Redesigning an antibody Fv against carboxymuconolactone decarboxylase

The target was carboxymuconolactone decarboxylase: MGSLFDKDPELKRLYDKGLEVRKKVMGKEYVERSLSQATDFNRELQEMVTIFAWGLIWTREDIIPRKIKSLINIGILSALNRQNELKLHIKGAIRNGCTEEEIKEVLLQVGVYCGLPAAMESFRIAQEAIKELEDEEKSEKHKDN

The starting antibody had heavy (HC) and light (LC) variable domains, each numbered sequentially: VH: EVQLVQSGAEVKKPGASVKVSCKASGYDFTFFKLYWVRQAPGQGLEWIGEILPGDGDANFNEKFKSRATLTVDTSTSTAYLELSSLRSEDTAVYYCARRWRFKYWGQGTLVTVSS VL: DIQMTQSPSSLSASVGDRVTITCKASQNVFLHLAWFQQKPGKAPKGLIYSARKLQSGVPSRFSGSGSGTDFTLTISSLQPEDFATYYCQQSFSDRLTFGQGTKVEIK

Here is the predicted structure of the unmutated complex.
């Protein structure tokens, strides 16, 4: 039904740029699945996410590289208690070369500045993300059989 | 179990090109970066570059940037290093390795460049 | 490029000895340091990642320490299978670099 491109077709260029970066950070399969699940109700919001977060901000890599943007986002998402997005961005950070120690340091800092309960929950989510990545190694072997 | 299996040894003349393959199994090939390293006879390890499969993002050691190409085929879970304008000093064993936790390496591919 | 300098370049030791290998970075690499073992004719094998974390399946006699520019790999009690060449590698910059290697030989 409605799309931002119906009223503002020029936004398509930023959308295409944002989609490219989003796939690089979060993984192509996840992004394609998320987009395939868009409905008439949420399509414009999904387009806004891709345009503004990914097209406008994540493409600005000259000063703050992609790795560092991931660590900043982990801090923000942890502090705001956005558990589902936090898990996805922890996996994205690892995908893009962040270490588990760097992620831990960010979450420790969240605990000091934003409250220890937020950090405790975020540590649980980080451990789940890492375990899920480890389990995917085992699952890929069994899946091939 | 994660495995990285590389193509066999190659013998090339100076000026030729070589393409070494690295087939990955046991994990989501498109999720983790792979990198390439070489080792000349009796020498240490030298990083060539890396690629994030699926996206095609590659990053190179400047020394190799003009001669090296990193590609992937996601349908076969295979990464490729192509090195052109070969010289005798390119004689080395070439390795692929997975970046996360630096655990998994291919068995190596000997490339010999001689006239 | 960040230069990684290992010392010593080689050493001789007996089974049971404590062996210490150092790696010095030309600039701060924080904890982005890995250690590898390589035997003749074989691919490198990961031992330590993130400067101090023991890789799965690696014996506990191996340990890593340090941060910043000065790093140490320690083998607490050298075993016959530990005679090999050891490399450090930094991954802080977008251009990974290796130390020149340290060969550990039987005395």
């Amino acid at each position: 039904m409605g799309s931002l491109f119906d009223k503002d077709p020029e936004l398509k260029r930023l959308y295409d740029k944002g989609l490219e970066v989003r796939k690089k950070v979060m993984g192509k399969e996840y992004v394609e699945r998320s987009l395939s699940q868009a409905t008439d109700f949420n399509r414009e919001l999904q387009e806004m996410v891709t345009i503004f977060a990914w097209g406008l901000i994540w493409t600005r890599e000259d000063i703050i590289p992609r790795k560092i943007k991931s660590l900043i986002n982990i801090g923000i998402l942890s502090a705001l208690n956005r558990q589902n997005e936090l898990k996805l961005h922890i996996k994205g950070a690892i995908r893009n070369g962040c270490t588990e120690e760097e992620i831990k340091e960010v979450l420790l800092q969240v605990g000091v500045y934003c409250g220890l309960p937020a950090a405790m929950e975020s540590f649980r989510i980080a451990q789940e993300a890492i375990k899920e990545l480890e389990d995917e190694e085992k699952s890929e072997k069994h899946k091939d059989n | 179990e994660v495995q990285l299996v590389q193509s066999g040894a190659e013998v090339k003349k100076p000026g030729a090109s070589v393409k070494v393959s690295c087939k990955a199994s046991g994990y989501d090939f498109t999720f983790f970066k792979l990198y390439w390293v070489r080792q000349a006879p009796g020498q240490g390890l030298e990083w060539i570059g890396e690629i994030l499969p699926g996206d095609g993002d590659a990053n190179f050691n400047e020394k190799f940037k003009s001669r090296a190409t990193l590609t992937v085929d996601t349908s076969t879970s295979t990464a490729y290093l192509e090195l052109s304008s070969l010289r005798s000093e390119d004689t080395a064993v070439y390795y692929c390795a997975r970046r996360w936790r630096f655990k998994y390496w291919g068995q190596g591919t000997l490339v010999t460049v001689s006239s | 490029d960040i230069q990684m300098t290992q010392s010593p370049s080689s050493l001789s030791a007996s089974v049971g000895d404590r062996v210490t290998i150092t790696c010095k970075a030309s600039q701060n690499v924080f904890l982005h340091l890995a250690w590898f073992q390589q035997k003749p004719g074989k691919a490198p094998k990961g031992l330590i990642y993130s400067a101090r974390k023991l890789q799965s399946g690696v014996p506990s006699r191996f340990s890593g320490s340090g941060s910043g520019t000065d790093f140490t790999l320690t083998i607490s009690s050298l075993q016959p299978e530990d005679f090999a060449t050891y490399y450090c590698q930094q991954s802080f910059s977008d251009r990974l670099t290796f130390g020149q290697g340290t060969k550990v030989e039987i005395k």

Every structure and outcome here was predicted by computer, with a model's score for the interface standing in for any measurement of binding.

1. The first round made HC Gly54Asp, Asp55Thr and Asp57Glu, and the design scored far above the start, becoming the running best. HC Gly54 had made no lasting contact, whereas the aspartate lay against target Lys28, hydrogen-bonded to its backbone and took over the salt bridge to target Arg95 from HC Asp55. HC Thr55 rested on target Lys23 and Lys24, and HC Glu57 kept the bridges to target Lys24 and Arg66. Moving the acid along the loop plausibly fitted this basic patch better, though no substitution was tested alone.

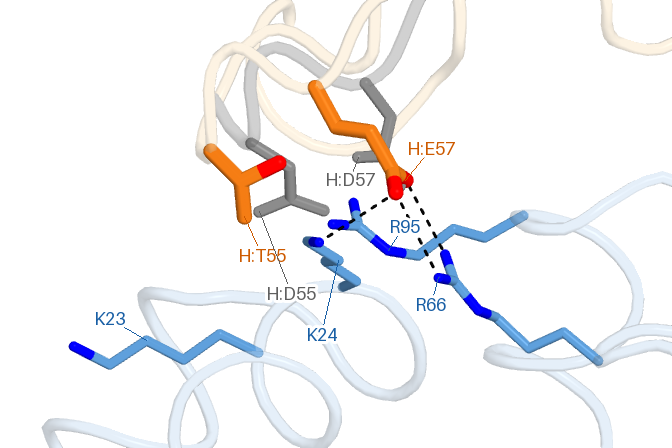
HC Asp57Glu and Asp55Thr are shown with target Lys23, Lys24, Arg66 and Arg95, old side chains in gray, new in orange and target residues in blue. Dashes in these pictures mark polar contacts in a single prediction; the discussion ignores those that don't recur across predictions.

2. HC Thr30Gly, Leu52Ile and Arg101His, with LC Ser50Arg, were far inferior to the running best by the score. The model could not place this variant reliably. HC Arg101 had bridged target Glu100 and Glu134, a job for which a shorter, mostly neutral histidine seemed ill suited, but the other three positions had also touched the target.

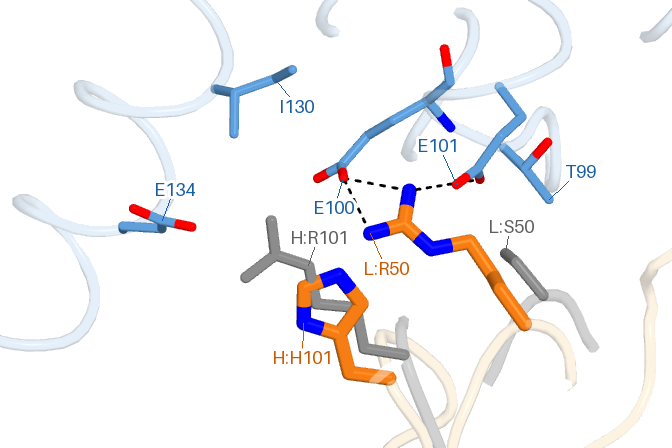
LC Ser50Arg and HC Arg101His are shown near target Glu100, Glu101 and Glu134.

3. With HC Thr30Asp and Phe31Glu, the design scored far below the running best. Both positions kept their backbone hydrogen bonds to target Arg95, and HC Glu31 added a salt bridge to it. However, the phenylalanine's packing against target Lys91, Arg95 and Leu133 was gone, suggesting that a charge pair could not replace a broad nonpolar contact.

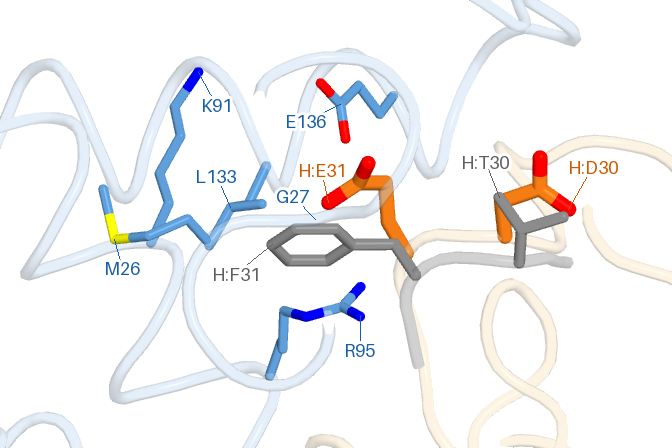
HC Phe31Glu and Thr30Asp appear beside target Lys91, Arg95 and Leu133.

4. Next came HC Lys33Asn, Asp54Glu and Arg101Glu, a combination greatly inferior by the score. No dependable structure emerged. The charge reversal at HC 101 would have faced target Glu100 and Glu134 with another acid, and the longer side chain at HC 54 may have spoiled the fit against target Lys28.

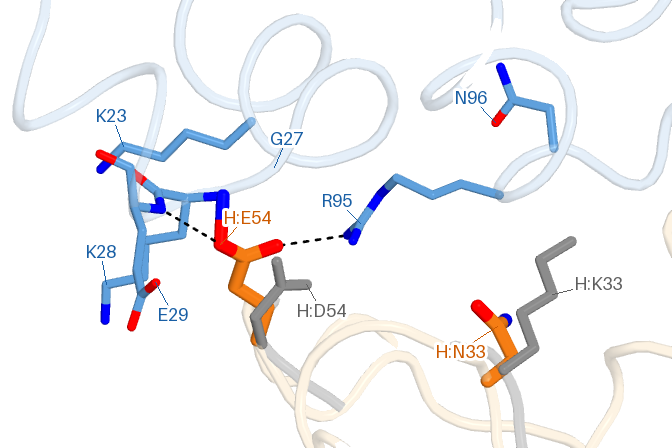
HC Asp54Glu and Lys33Asn are drawn with target Lys28, Arg95 and Asn96.

5. HC Asp28Arg and Thr30Ala scored above the running best and were carried forward. HC Asp28 had sat close to two like charges, target Glu29 and Glu136; arginine formed salt bridges with both and lay against the latter. HC Ala30 only grazed target Arg95, without the earlier backbone hydrogen bond. Turning repulsion into attraction was the likelier source of the gain, although the two substitutions were never separated.

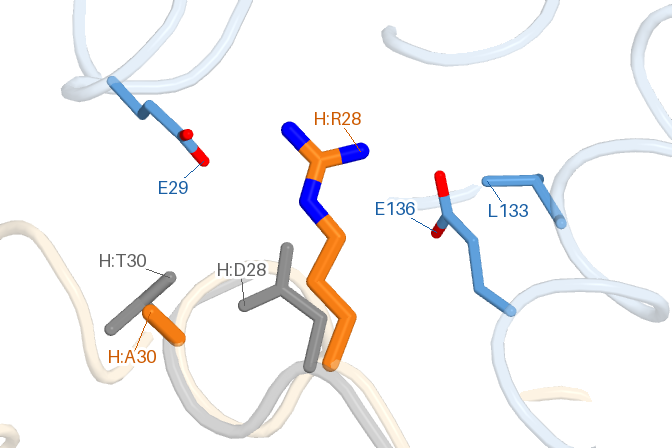
HC Asp28Arg and Thr30Ala are shown with target Glu29, Leu133 and Glu136.

6. This round combined HC Tyr27Gly, Lys33Arg, Asp54Lys and Trp100Ile, and scored far below the running best. The placement was uncertain, leaving only the old contacts as clues. Lysine at HC 54 would have brought positive charge toward target Lys28 and Arg95, while isoleucine could not supply the tryptophan side chain's bulk against target Ile94 and Leu133.

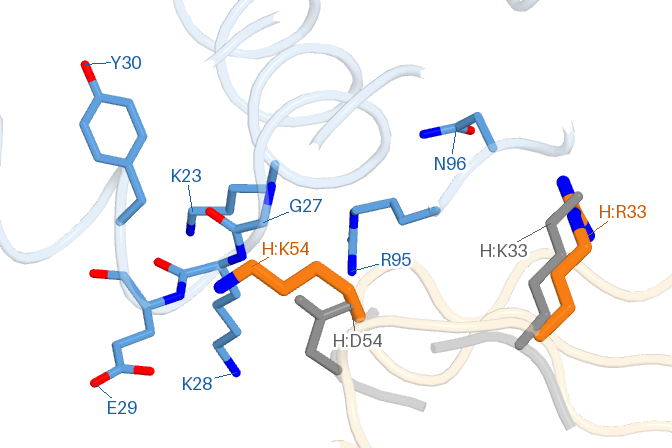
HC Asp54Lys and Lys33Arg are overlaid on the earlier design's pose near target Lys28, Arg95 and Asn96.

7. HC Gly26Lys and Phe31Arg, together with LC Tyr49Leu, proved far inferior by the score. HC Arg31 still touched target Leu133 and gained a salt bridge to target Glu136, but no longer packed against target Lys91 or Arg95. HC 26 remained peripheral, and LC 49 had no persistent contact before or after. As in round 3, losing the aromatic ring was a plausible cost.

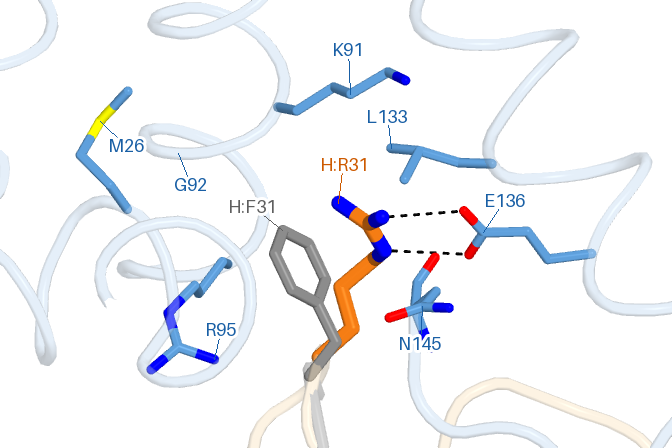
HC Phe31Arg appears among target Lys91, Arg95, Leu133 and Glu136.

8. A design carrying HC Phe32Tyr, Leu52Ile and Asp54Ala scored far below the running best, and its complex could not be modelled with confidence. Alanine lacked the carboxylate that had paired with target Arg95. The subtler substitutions could also have mattered, since HC Phe32 had rested on target Leu133, and HC Leu52 on target Lys24 and Arg95.

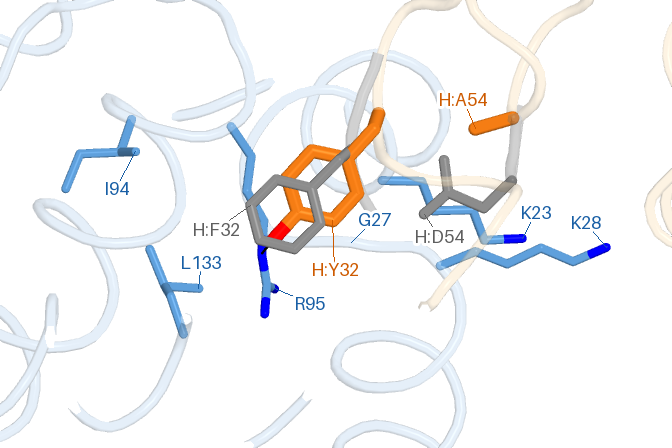
HC Asp54Ala and Phe32Tyr are drawn with target Lys28, Arg95 and Leu133.

9. HC Lys33Trp, Leu52Met and Arg99Glu, with LC His32Glu, were superior by the score, and all four entered the running best. Where HC Lys33 had merely brushed the target, tryptophan hydrogen-bonded to the backbone of target Arg95, and HC Ala30 regained its backbone bond to that residue. HC Met52 stayed against target Arg95 but left Lys24, which also lost its bridge to HC Glu57. LC Glu32 traded a hydrogen bond to target Glu102 for a salt bridge to target Lys67 and packing against Thr99, although Glu102 was now a nearby like charge. HC 99 had no stable contact either way, and the credit could not be divided.

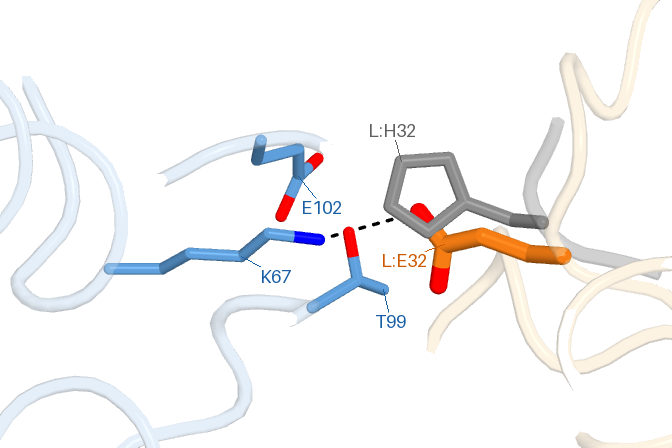
LC His32Glu is shown with target Lys67, Thr99 and Glu102.

10. HC Asp54Ile and Arg98Lys, plus LC Tyr49Arg, scored far below the new running best. No reliable arrangement was predicted. Isoleucine could not preserve the salt bridge to target Arg95, and lysine, despite keeping the charge, may not have reproduced HC Arg98's bridge to target Glu137.

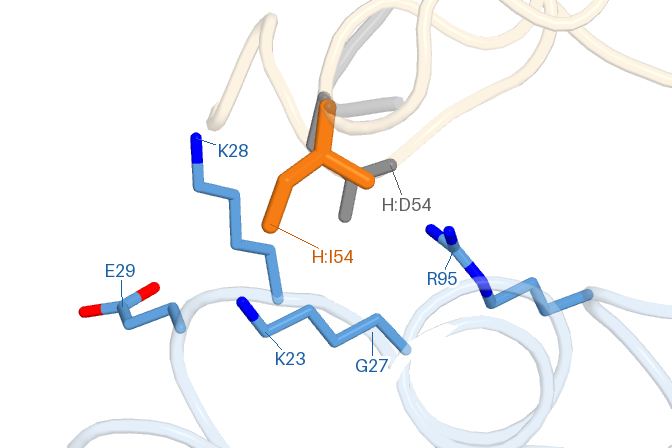
HC Asp54Ile is superimposed on the earlier design's pose beside target Lys23, Lys28 and Arg95.

11. The substitutions HC Trp33Tyr, Glu57Thr and Tyr104His and LC Leu31Tyr gave a design far inferior by the score. HC Tyr33 lost the bond to target Arg95's backbone, and HC Thr57 lost the salt bridge to target Arg66. HC His104 gave up a hydrogen bond to target Glu137, while LC Tyr31 no longer leaned on target Glu101. These losses probably added up.

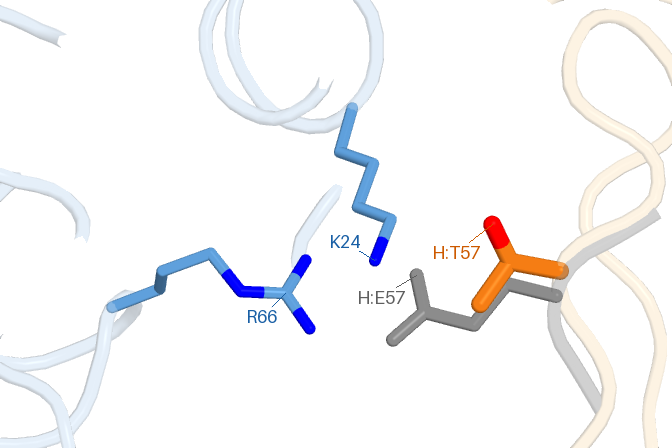
HC Glu57Thr appears with target Lys24 and Arg66.

12. With HC Phe31Ser, Asp54Gly and Glu57Ala and LC Ser50Gln, the antibody scored far below the running best. The model found no convincing pose. The HC substitutions removed a packing ring and the acids that had paired with target Arg95 and Arg66, presumably leaving too little to hold that basic surface.

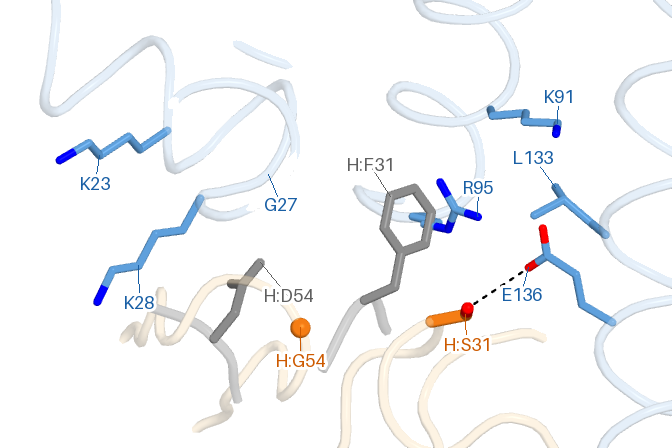
HC Phe31Ser and Asp54Gly are drawn near target Lys28, Lys91, Arg95 and Leu133.

13. HC Met52Tyr, Trp100His and Tyr104Lys were inferior by the score, and by a wide margin. The new contacts could not be read with confidence. HC Trp100 had covered target Ile94, Leu133 and Glu134 and hydrogen-bonded to target Glu100, a span probably beyond histidine. Contacts from the other two positions to target Arg95 and Glu137 were also at risk.

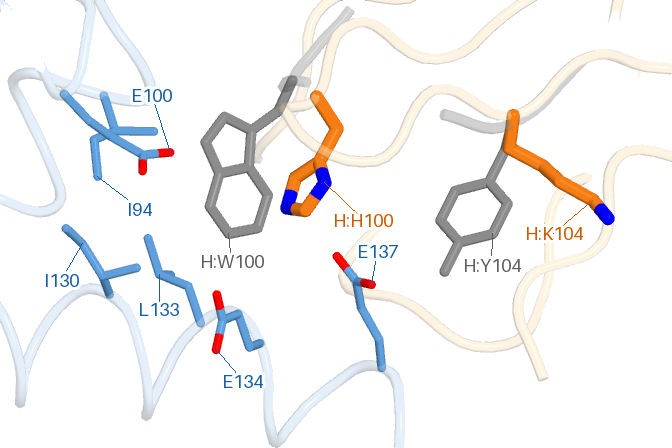
HC Trp100His and Tyr104Lys are overlaid on the earlier design's pose with target Ile94, Glu100, Leu133 and Glu137.

14. HC Tyr27Ser, Thr55Arg and Arg101Thr, joined by LC Leu31Glu, scored far below the running best. Without a trustworthy structure, charge offered a tentative explanation. HC Arg55 would have approached target Lys23 and Lys24, LC Glu31 would have faced target Glu101, and HC Thr101 could form no salt bridges.

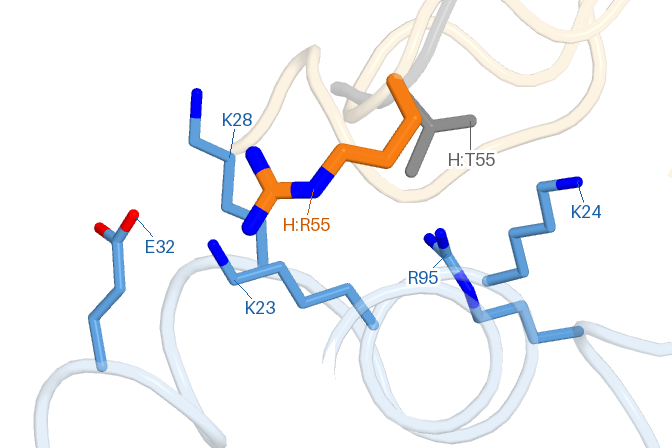
HC Thr55Arg is placed on the earlier design's pose near target Lys23, Lys24 and Lys28.

15. The pair HC Trp100Asn and Arg101Lys was far inferior by the score. Neither new residue kept a lasting contact, so the packing against target Ile94 and Leu133 went, along with the bridges to target Glu100 and Glu134. The antibody also shifted, and HC Phe31 parted from target Lys91. A positive charge at HC 101 was apparently not enough, at least without the neighboring tryptophan.

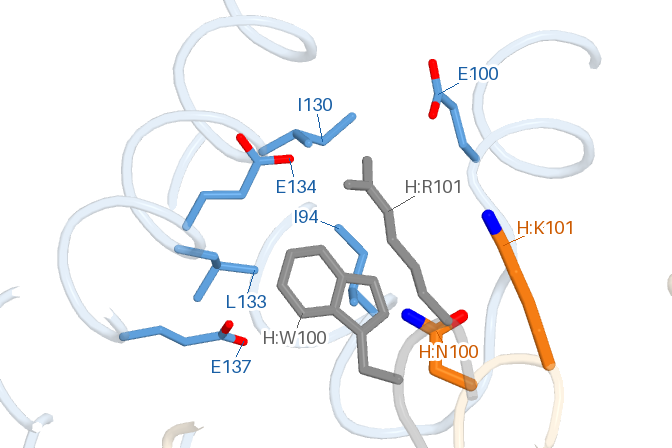
HC Trp100Asn and Arg101Lys are shown with target Ile94, Glu100, Leu133 and Glu134.

The best design overall carried the substitutions of rounds 1, 5 and 9, had a confidently predicted interface and scored far above the start: VH: EVQLVQSGAEVKKPGASVKVSCKASGYRFAFFWLYWVRQAPGQGLEWIGEIMPDTGEANFNEKFKSRATLTVDTSTSTAYLELSSLRSEDTAVYYCAREWRFKYWGQGTLVTVSS VL: DIQMTQSPSSLSASVGDRVTITCKASQNVFLELAWFQQKPGKAPKGLIYSARKLQSGVPSRFSGSGSGTDFTLTISSLQPEDFATYYCQQSFSDRLTFGQGTKVEIK

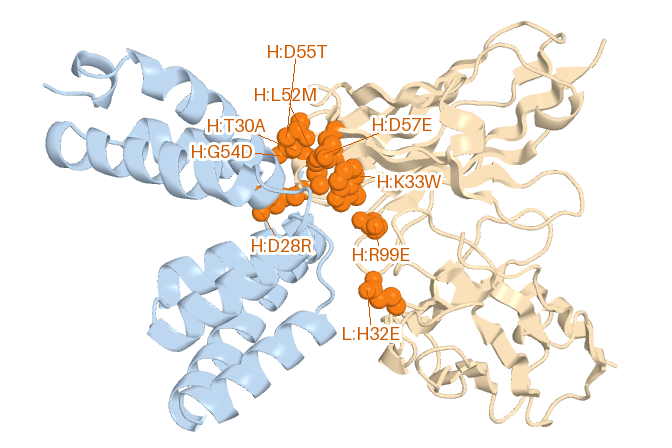
The whole final complex is shown with the target in pale blue, the antibody in pale orange and side chains that differ from the start as orange spheres.

The predictions favored aromatic contacts flanked by matched charges. HC Phe31, Phe32 and Trp100 gathered around target Leu133, while HC Phe31, Trp33 and Met52 engaged target Arg95. On the target's basic side, they favored acids: HC Asp54 for Arg95, HC Glu57 for Arg66 and LC Glu32 for Lys67, with a small neutral threonine at HC 55. On its acidic side, they favored arginines: HC Arg28 for Glu136, HC Arg98 for Glu137 and HC Arg101 for Glu100 and Glu134, with HC Tyr104 adding a hydrogen bond.

They disfavored designs that traded the ring at HC 31 for a charged or small residue, shrank HC Trp100, or replaced HC Asp54 or Arg101, even with a residue of the same charge. Because every round changed several positions, each of these preferences remained an inference from combinations.